The starting design is a 68-residue minibinder with three helices, and it finds no well-defined position on its target, a lupeol synthase-like protein from Pentapetalae (possibly just one domain of it).

Target sequence: MSSKNMTLVLFQKLYPEHKKRKIENFISKAAQFLEEIQHPEGSWYGNWGICFIYGTWFGLQGLKAAGKTYNNCLAIRKGVDFLLKTQREDGGWGESYLSCPKKVYIPMEGNQSNLVHTAMALMGLIVGDQEHLSTVGSS

Starting binder: MSRREAVERLVDIFLEQLEKHRDSGGSYEEALKAMFFLMRAISPYLDEEEYEEIFDEFYEEVERVYSR

The predicted pose of the binder on its target:
């Protein structure tokens, strides 16, 4: 067990440039994958009940973790736009449980919002571009 | 806008939705769960003092909205 930790430390010390380039390659490919699977309307598909709002929060987190920003990444701008365009009239967010089986964003009926969906959308906006939160406010 | 100001605006928007949740028949327990979820999601953007201030405000507002 301790020899495994010592080997990792020694390897990193001896070959820092090799490790750095490999990690940068992986991160770049992961960001490219996220950009390729983004839906045309700017969302990402998720697997659990809160399908596109959750998926979009996850996609934005992935792009930010890869070092992308609102200003240098079209996919981040499109993801933020999707969240802004899906805000309900009451200032909240609400996604139908039908979104996942139908694989398309479907808003909740009757202009309804959901607190958890709203929390996820708001976190997506701050992750994507916190400056745009000033335009999210209801009036 | 600072990170703190952005988080505070997010919290304010969420609190506005809290009364609608109650008026739509949403339960106190669901409101508490949503509050705890949001606090966990924003905690990486806050230091300890900021977290406690926002958490206390949140909890007080949930209690007020449900008359507790």
């Amino acid at each position: 067990m301790s020899s495994k930790n010592m080997t990792l430390v020694l390897f990193q010390k001896l070959y820092p440039e090799h490790k750095k380039r490999k990690i940068e390659n992986f991160i770049s490919k992961a960001a490219q994958f996220l950009e390729e699977i983004q839906h045309p309307e700017g969302s990402w598909y998720g697997n659990w009940g809160i399908c596109f709002i959750y998926g979009t929060w996850f996609g934005l987190q992935g792009l930010k973790a890869a070092g992308k920003t609102y200003n240098n990444c079209l996919a981040i701008r499109k993801g933020v736009d999707f969240l802004l365009k899906t805000q309900r009239e009451d200032g909240g967010w609400g996604e139908s449980y039908l979104s996942c089986p139908k694989k398309v964003y479907i808003p909740m009926e009757g202009n309804q919002s959901n607190l958890v969906h709203t929390a996820m959308a708001l976190m997506g906006l701050i992750v994507g571009d916190q400056e745009h939160l000033s335009t999210v406010g209801s009036s | 806008m600072s990170r703190r100001e952005a988080v505070e605006r997010l919290v304010d928007i969420f609190l506005e939705q809290l009364e609608k949740h109650r008026d739509s028949g949403g339960s106190y327990e669901e409101a508490l769960k949503a509050m705890f979820f949001l606090m966990r999601a924003i905690s990486p953007y806050l230091d300890e003092e900021e977290y406690e201030e926002i958490f206390d405000e949140f909890y007080e507002e949930v209690e007020r909205v449900y008359s507790r």

All structures and outcomes here are predicted by a model, and none was measured. Each variant is compared with the parent sequence, the best design so far. Changes are always to the binder.

Q: What do Phe37Leu and Ala41Arg do in helix 2?

A: The pair is predicted to be harmful. It trims an aromatic side chain and adds a long, charged one, but neither design docks reliably, so contacts cannot say why.

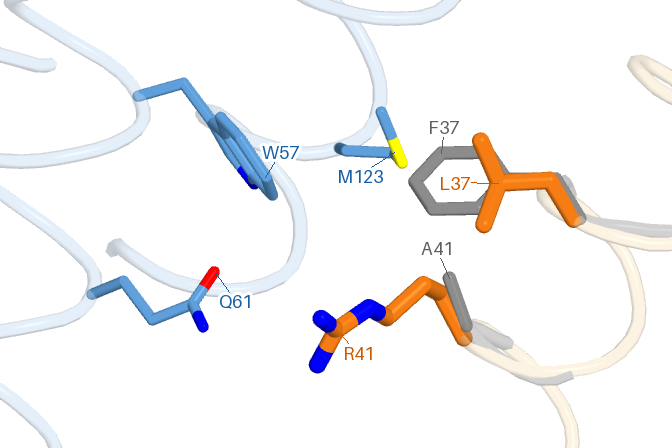
Phe37Leu and Ala41Arg near target Trp57, Gln61 and Met123, with the old binder overlaid on the new pose (old side chains gray, new orange, target residues blue). In every panel, a dashed line is a polar contact in that particular model; the description keeps to bonds found in a majority of the models.

Q: How do Ala6Val and Glu16Asp fare in helix 1?

A: They are predicted to be harmless but no help, and are not kept. Both are modest chemical changes, and the binder's placement stays uncertain.

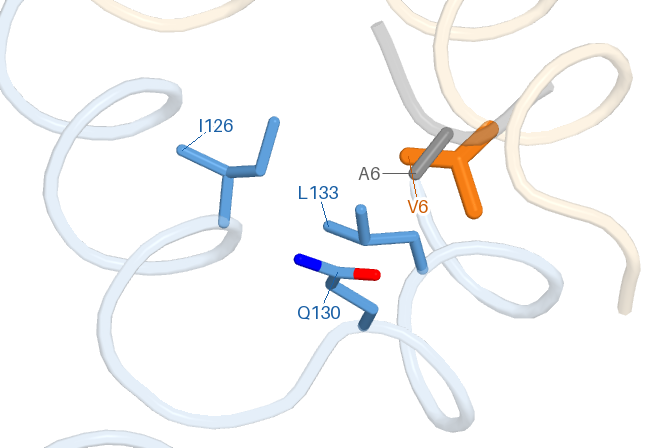
Ala6Val near target Ile126, Gln130 and Leu133.

Q: What about Leu10Glu in helix 1?

A: This variant underperforms in silico. An acid replaces a hydrophobic side chain, with no dependable pose to show what either touches.

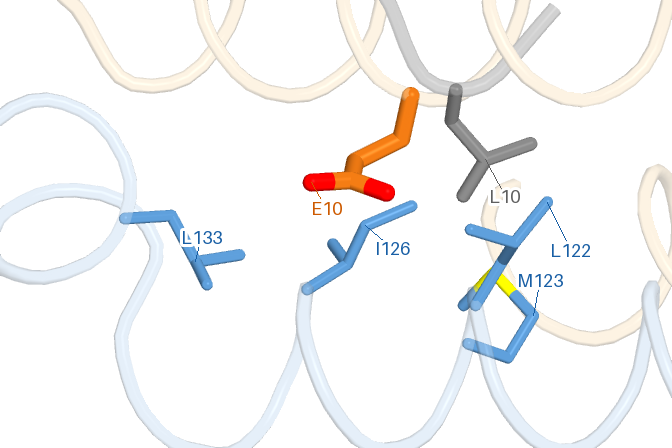
Leu10Glu near target Leu122, Met123, Ile126 and Leu133.

Q: What follows from Lys20Thr and His21Gln, late in helix 1?

A: The prediction worsens. A positive charge and a ring give way to neutral polar groups, but the docking remains too uncertain to explain the result.

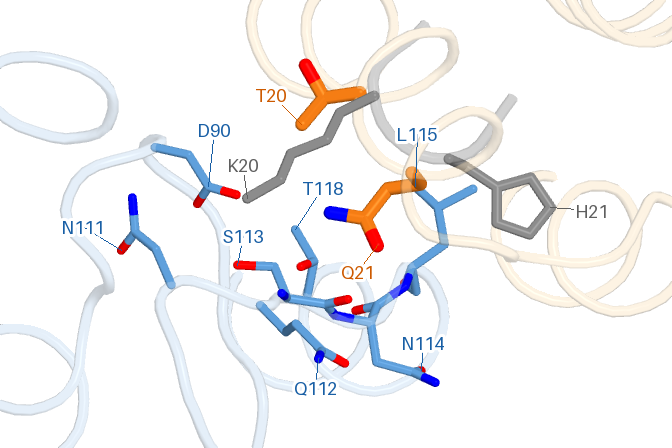
Lys20Thr and His21Gln near target Asp90 and Leu115.

Q: What do Tyr45Asn in helix 2 and Asp47Pro in the following loop do?

A: Together they are predicted to be helpful, and both enter the parent sequence. The binder now takes a defined position, with Asn45 against target Gln130. Pro47 makes no lasting target contact, though it may stiffen the loop. Either change could be responsible.

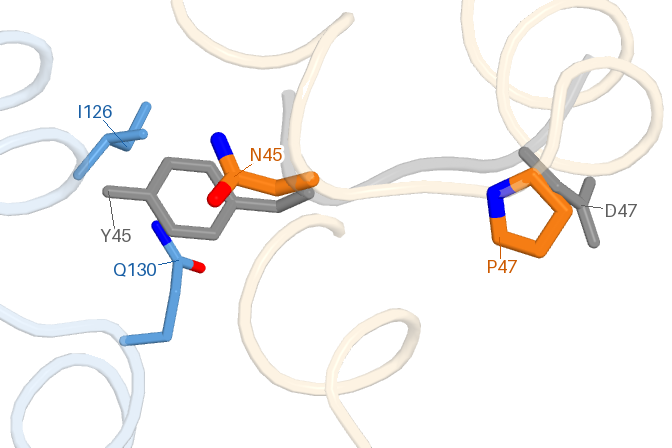
Tyr45Asn and Asp47Pro with target Ile126 and Gln130, the old binder overlaid on the new pose.

Q: How does Leu18Ile fare in helix 1?

A: It underperforms in silico. Leu18 only grazes target Leu115, yet with isoleucine the pose becomes uncertain. Branching next to the backbone may suit this helix less well.

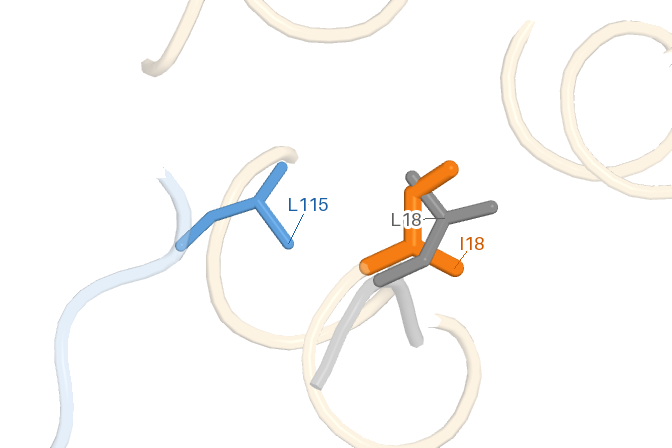
Leu18Ile beside target Leu115.

Q: What happens with Phe37Ala in helix 2?

A: It outperforms the parent sequence by a wide margin in silico and is carried forward. Both side chains rest against target Met123, and binder Ala34 loses its contact with target Leu115. The small methyl group probably lets the helix settle more comfortably. Leucine, tried earlier, is bulkier than alanine and came with another change.

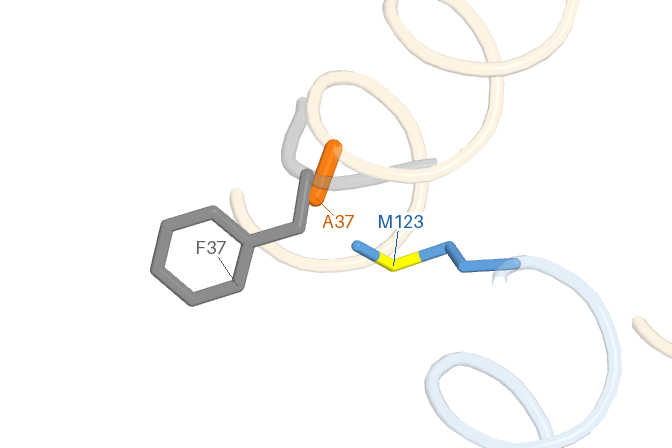
Phe37Ala beside target Met123.

Q: What about Leu10Phe in helix 1 with Glu50Asn in helix 3?

A: The combination is predicted to be harmful. Phe10 keeps leucine's contacts with target Leu122, Ile126 and Leu133 and adds Leu125, while binder Gln17 gains a hydrogen bond to target Asp90. Position 50 has no stable target contact either way. The added contacts do not explain the decline.

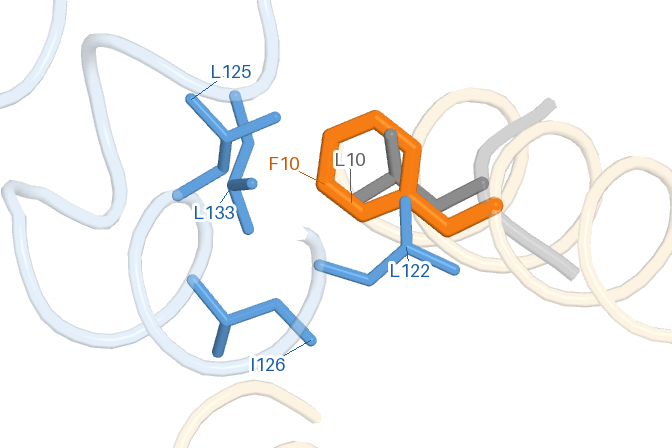
Leu10Phe among target Leu122, Leu125, Ile126 and Leu133.

Q: How do Met1Phe at the N-terminus and Phe14Leu in helix 1 perform?

A: They underperform in silico. Phe1 lies against target Ser134, which methionine only brushed. Leu14 keeps target Leu115 and Ala119 and adds Thr118. Binder Gln17 trades its hydrogen bond to the target's Asp90 backbone for one to that side chain, and leaves target Gly92 for Leu115, which binder Ala34 also touches. The ring at position 14 may fit better, but its role is not isolated.

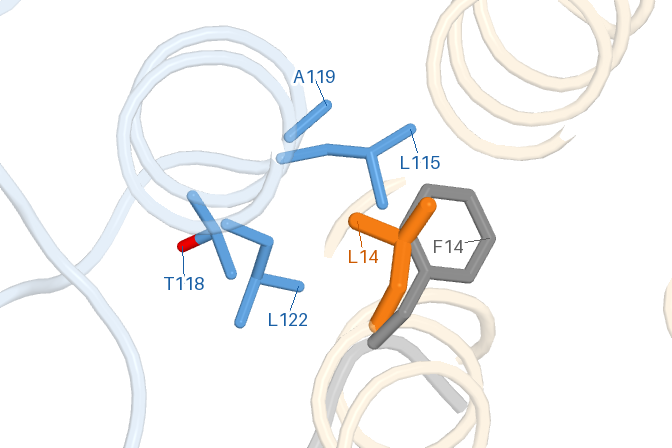
Phe14Leu near target Leu115, Thr118 and Ala119.

Q: What comes of Phe14Asn in helix 1 with Glu50Met in helix 3?

A: The predicted harm is large, and the binder loses its defined position. Phe14 covered target Leu115 and Ala119, whereas Glu50 had no steady partner there, so putting a small polar group on that hydrophobic patch is the likelier cause.

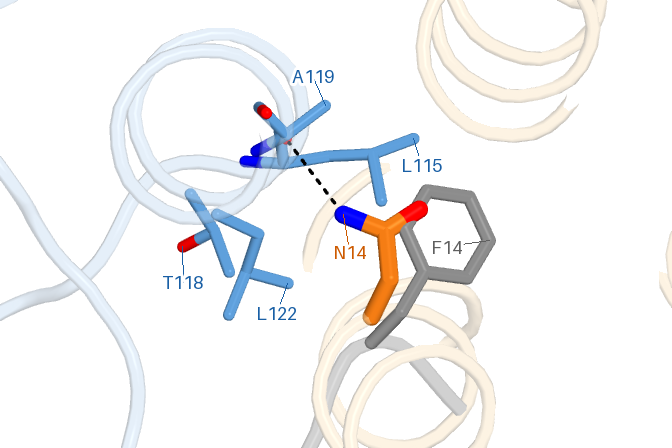
Phe14Asn near target Leu115, Ala119 and Leu122.

Q: What does Ala6Arg do in helix 1?

A: It is predicted to be harmless, with no clear gain, so alanine stays. Arginine retains the contact with target Leu133, leans on target Gln130 and hydrogen-bonds to its backbone. The cost of ordering a flexible side chain may offset these additions.

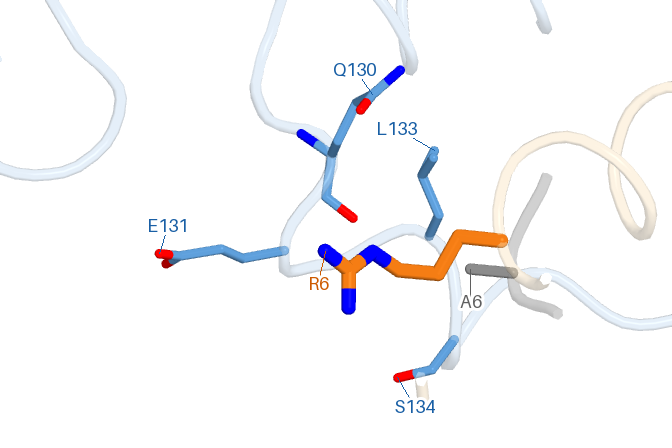
Ala6Arg near target Gln130 and Leu133.

Q: And Ile42Lys in helix 2?

A: This variant underperforms badly in silico. Ile42 sat against target Ile126, but lysine finds no stable contact. The binder shifts, separating its Ile13 from target Leu122 and its Gln17 from target Thr118. The hydrophobic contact at position 42 appears to help hold both helices in place.

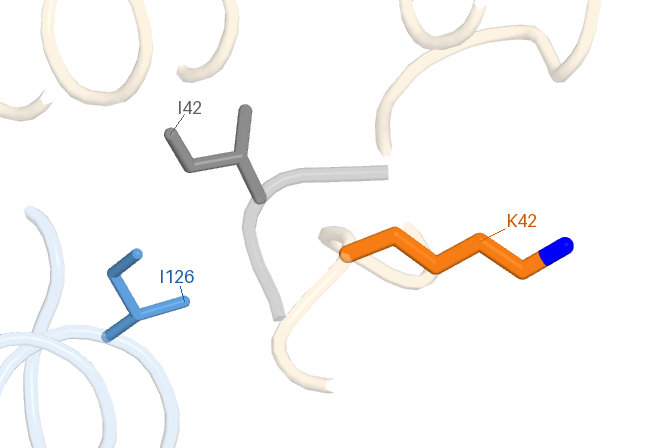
Ile42Lys with target Ile126.

Q: How do Lys20Tyr and His21Trp fare in helix 1?

A: They are predicted to be harmful. Tyr20 touches target Gln112 in place of lysine's salt bridge to target Asp90. Trp21 keeps target Leu115 and reaches Val116, which binder Glu30 no longer contacts. The extra aromatic surface may not repay the lost charge pair.

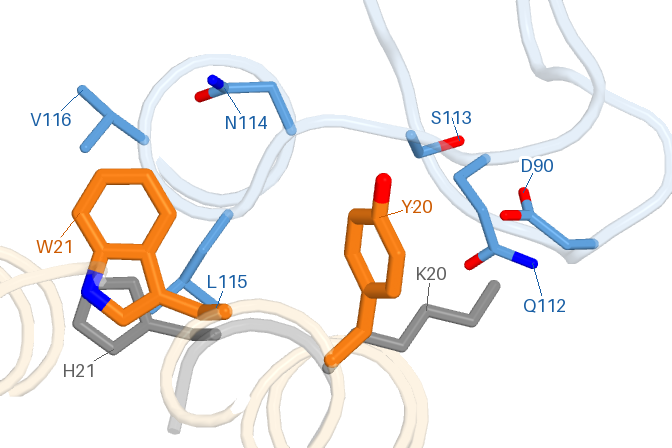
Lys20Tyr and His21Trp near target Asp90, Gln112, Leu115 and Val116.

Q: What happens with Ile13Met in helix 1?

A: Predicted performance falls sharply. Methionine still touches target Leu122 and extends to Trp93, Val136 and Gly137, but binder Leu10 loses its own contact with Leu122. The longer side chain may disturb the packing around that target residue.

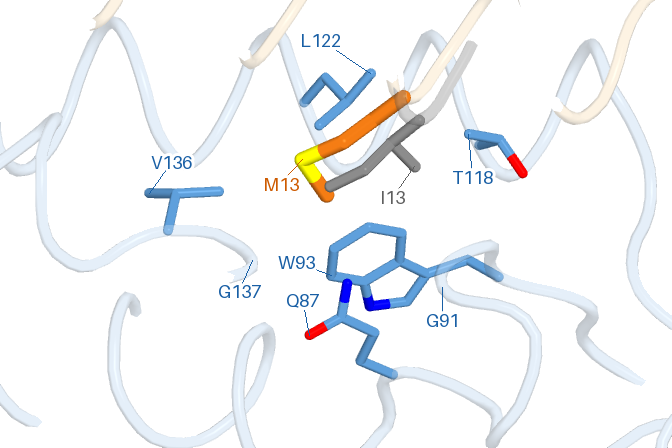
Ile13Met near target Trp93, Leu122, Val136 and Gly137.

Q: What do Val7Ile and Leu10Lys do in helix 1?

A: The variant outperforms in silico and becomes the parent sequence. Lys10 keeps leucine's contacts with target Leu122, Ile126 and Leu133, adds Leu125, and hydrogen-bonds to the target's Gln130 backbone. Binder Gln17 gains a hydrogen bond to target Asp90, while binder Ala6 leaves Leu133. Lysine offers a hydrocarbon stem with a hydrogen-bond donor at its tip, which may explain why it fares better than glutamate or phenylalanine. Position 7 has no consistent target contact before or after, but Ile7 could contribute indirectly.

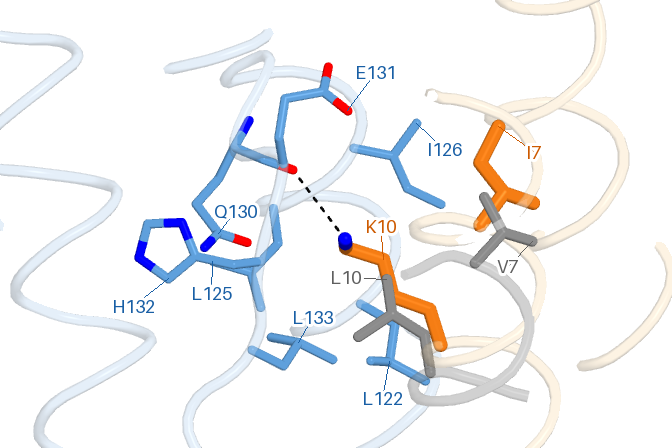
Val7Ile and Leu10Lys with target Leu122, Leu125, Ile126, Gln130 and Leu133.

Q: What about Phe14Lys and Leu18Ala in helix 1?

A: The pair is predicted to be very harmful, leaving no reliable pose. Phe14 lay on target Leu115 and Ala119, and Leu18 skimmed Leu115. Removing both hydrophobic groups while adding a charge probably leaves this patch poorly matched.

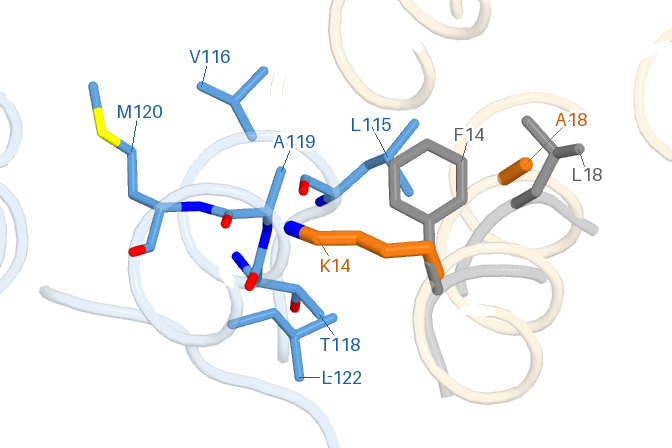
Phe14Lys and Leu18Ala near target Leu115 and Ala119, with the variant overlaid on the earlier pose.

The best design overall carries Val7Ile, Leu10Lys, Phe37Ala, Tyr45Asn and Asp47Pro. It far outperforms the starting design in silico, and its interface is predicted with confidence.

Final binder: MSRREAIERKVDIFLEQLEKHRDSGGSYEEALKAMFALMRAISPNLPEEEYEEIFDEFYEEVERVYSR

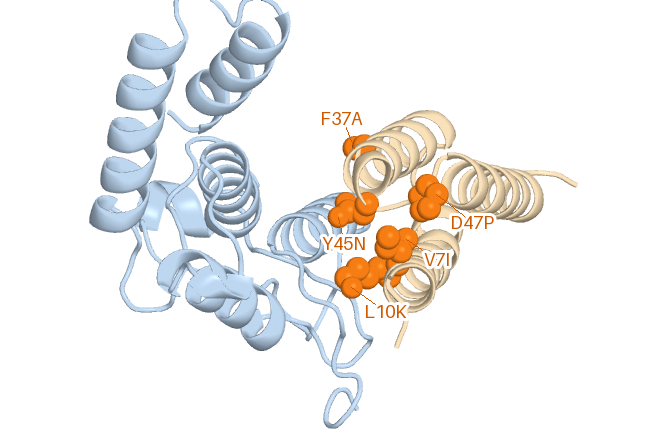
The final complex, with the target pale blue, the binder pale orange and side chains that differ from the start as orange spheres.

The predictions favor a binder that lays two helices over the target's hydrophobic stretch from Leu115 to Ile126. On binder helix 1, they favor a long stem with a donor tip at position 10, isoleucine at 13 against target Leu122, and phenylalanine at 14 over target Leu115 and Ala119, though position 14 was only changed in pairs. On helix 2, they favor a small residue at 37, which meets target Met123 alongside binder Leu38 and Ala41, and a hydrophobic one at 42 against target Ile126. The binder's Asn45 and Pro47 are favored as a pair.

Polar contacts border this patch: binder Arg3 pairs with target Asp129, and binder Gln17 and Lys20 engage target Asp90. The predictions argue against polar or charged replacements at binder positions 14 and 42, bulk at 37, methionine at 13, isoleucine at 18, and replacing Lys20 and His21 together. Extra contacts alone do not make a better predicted binder.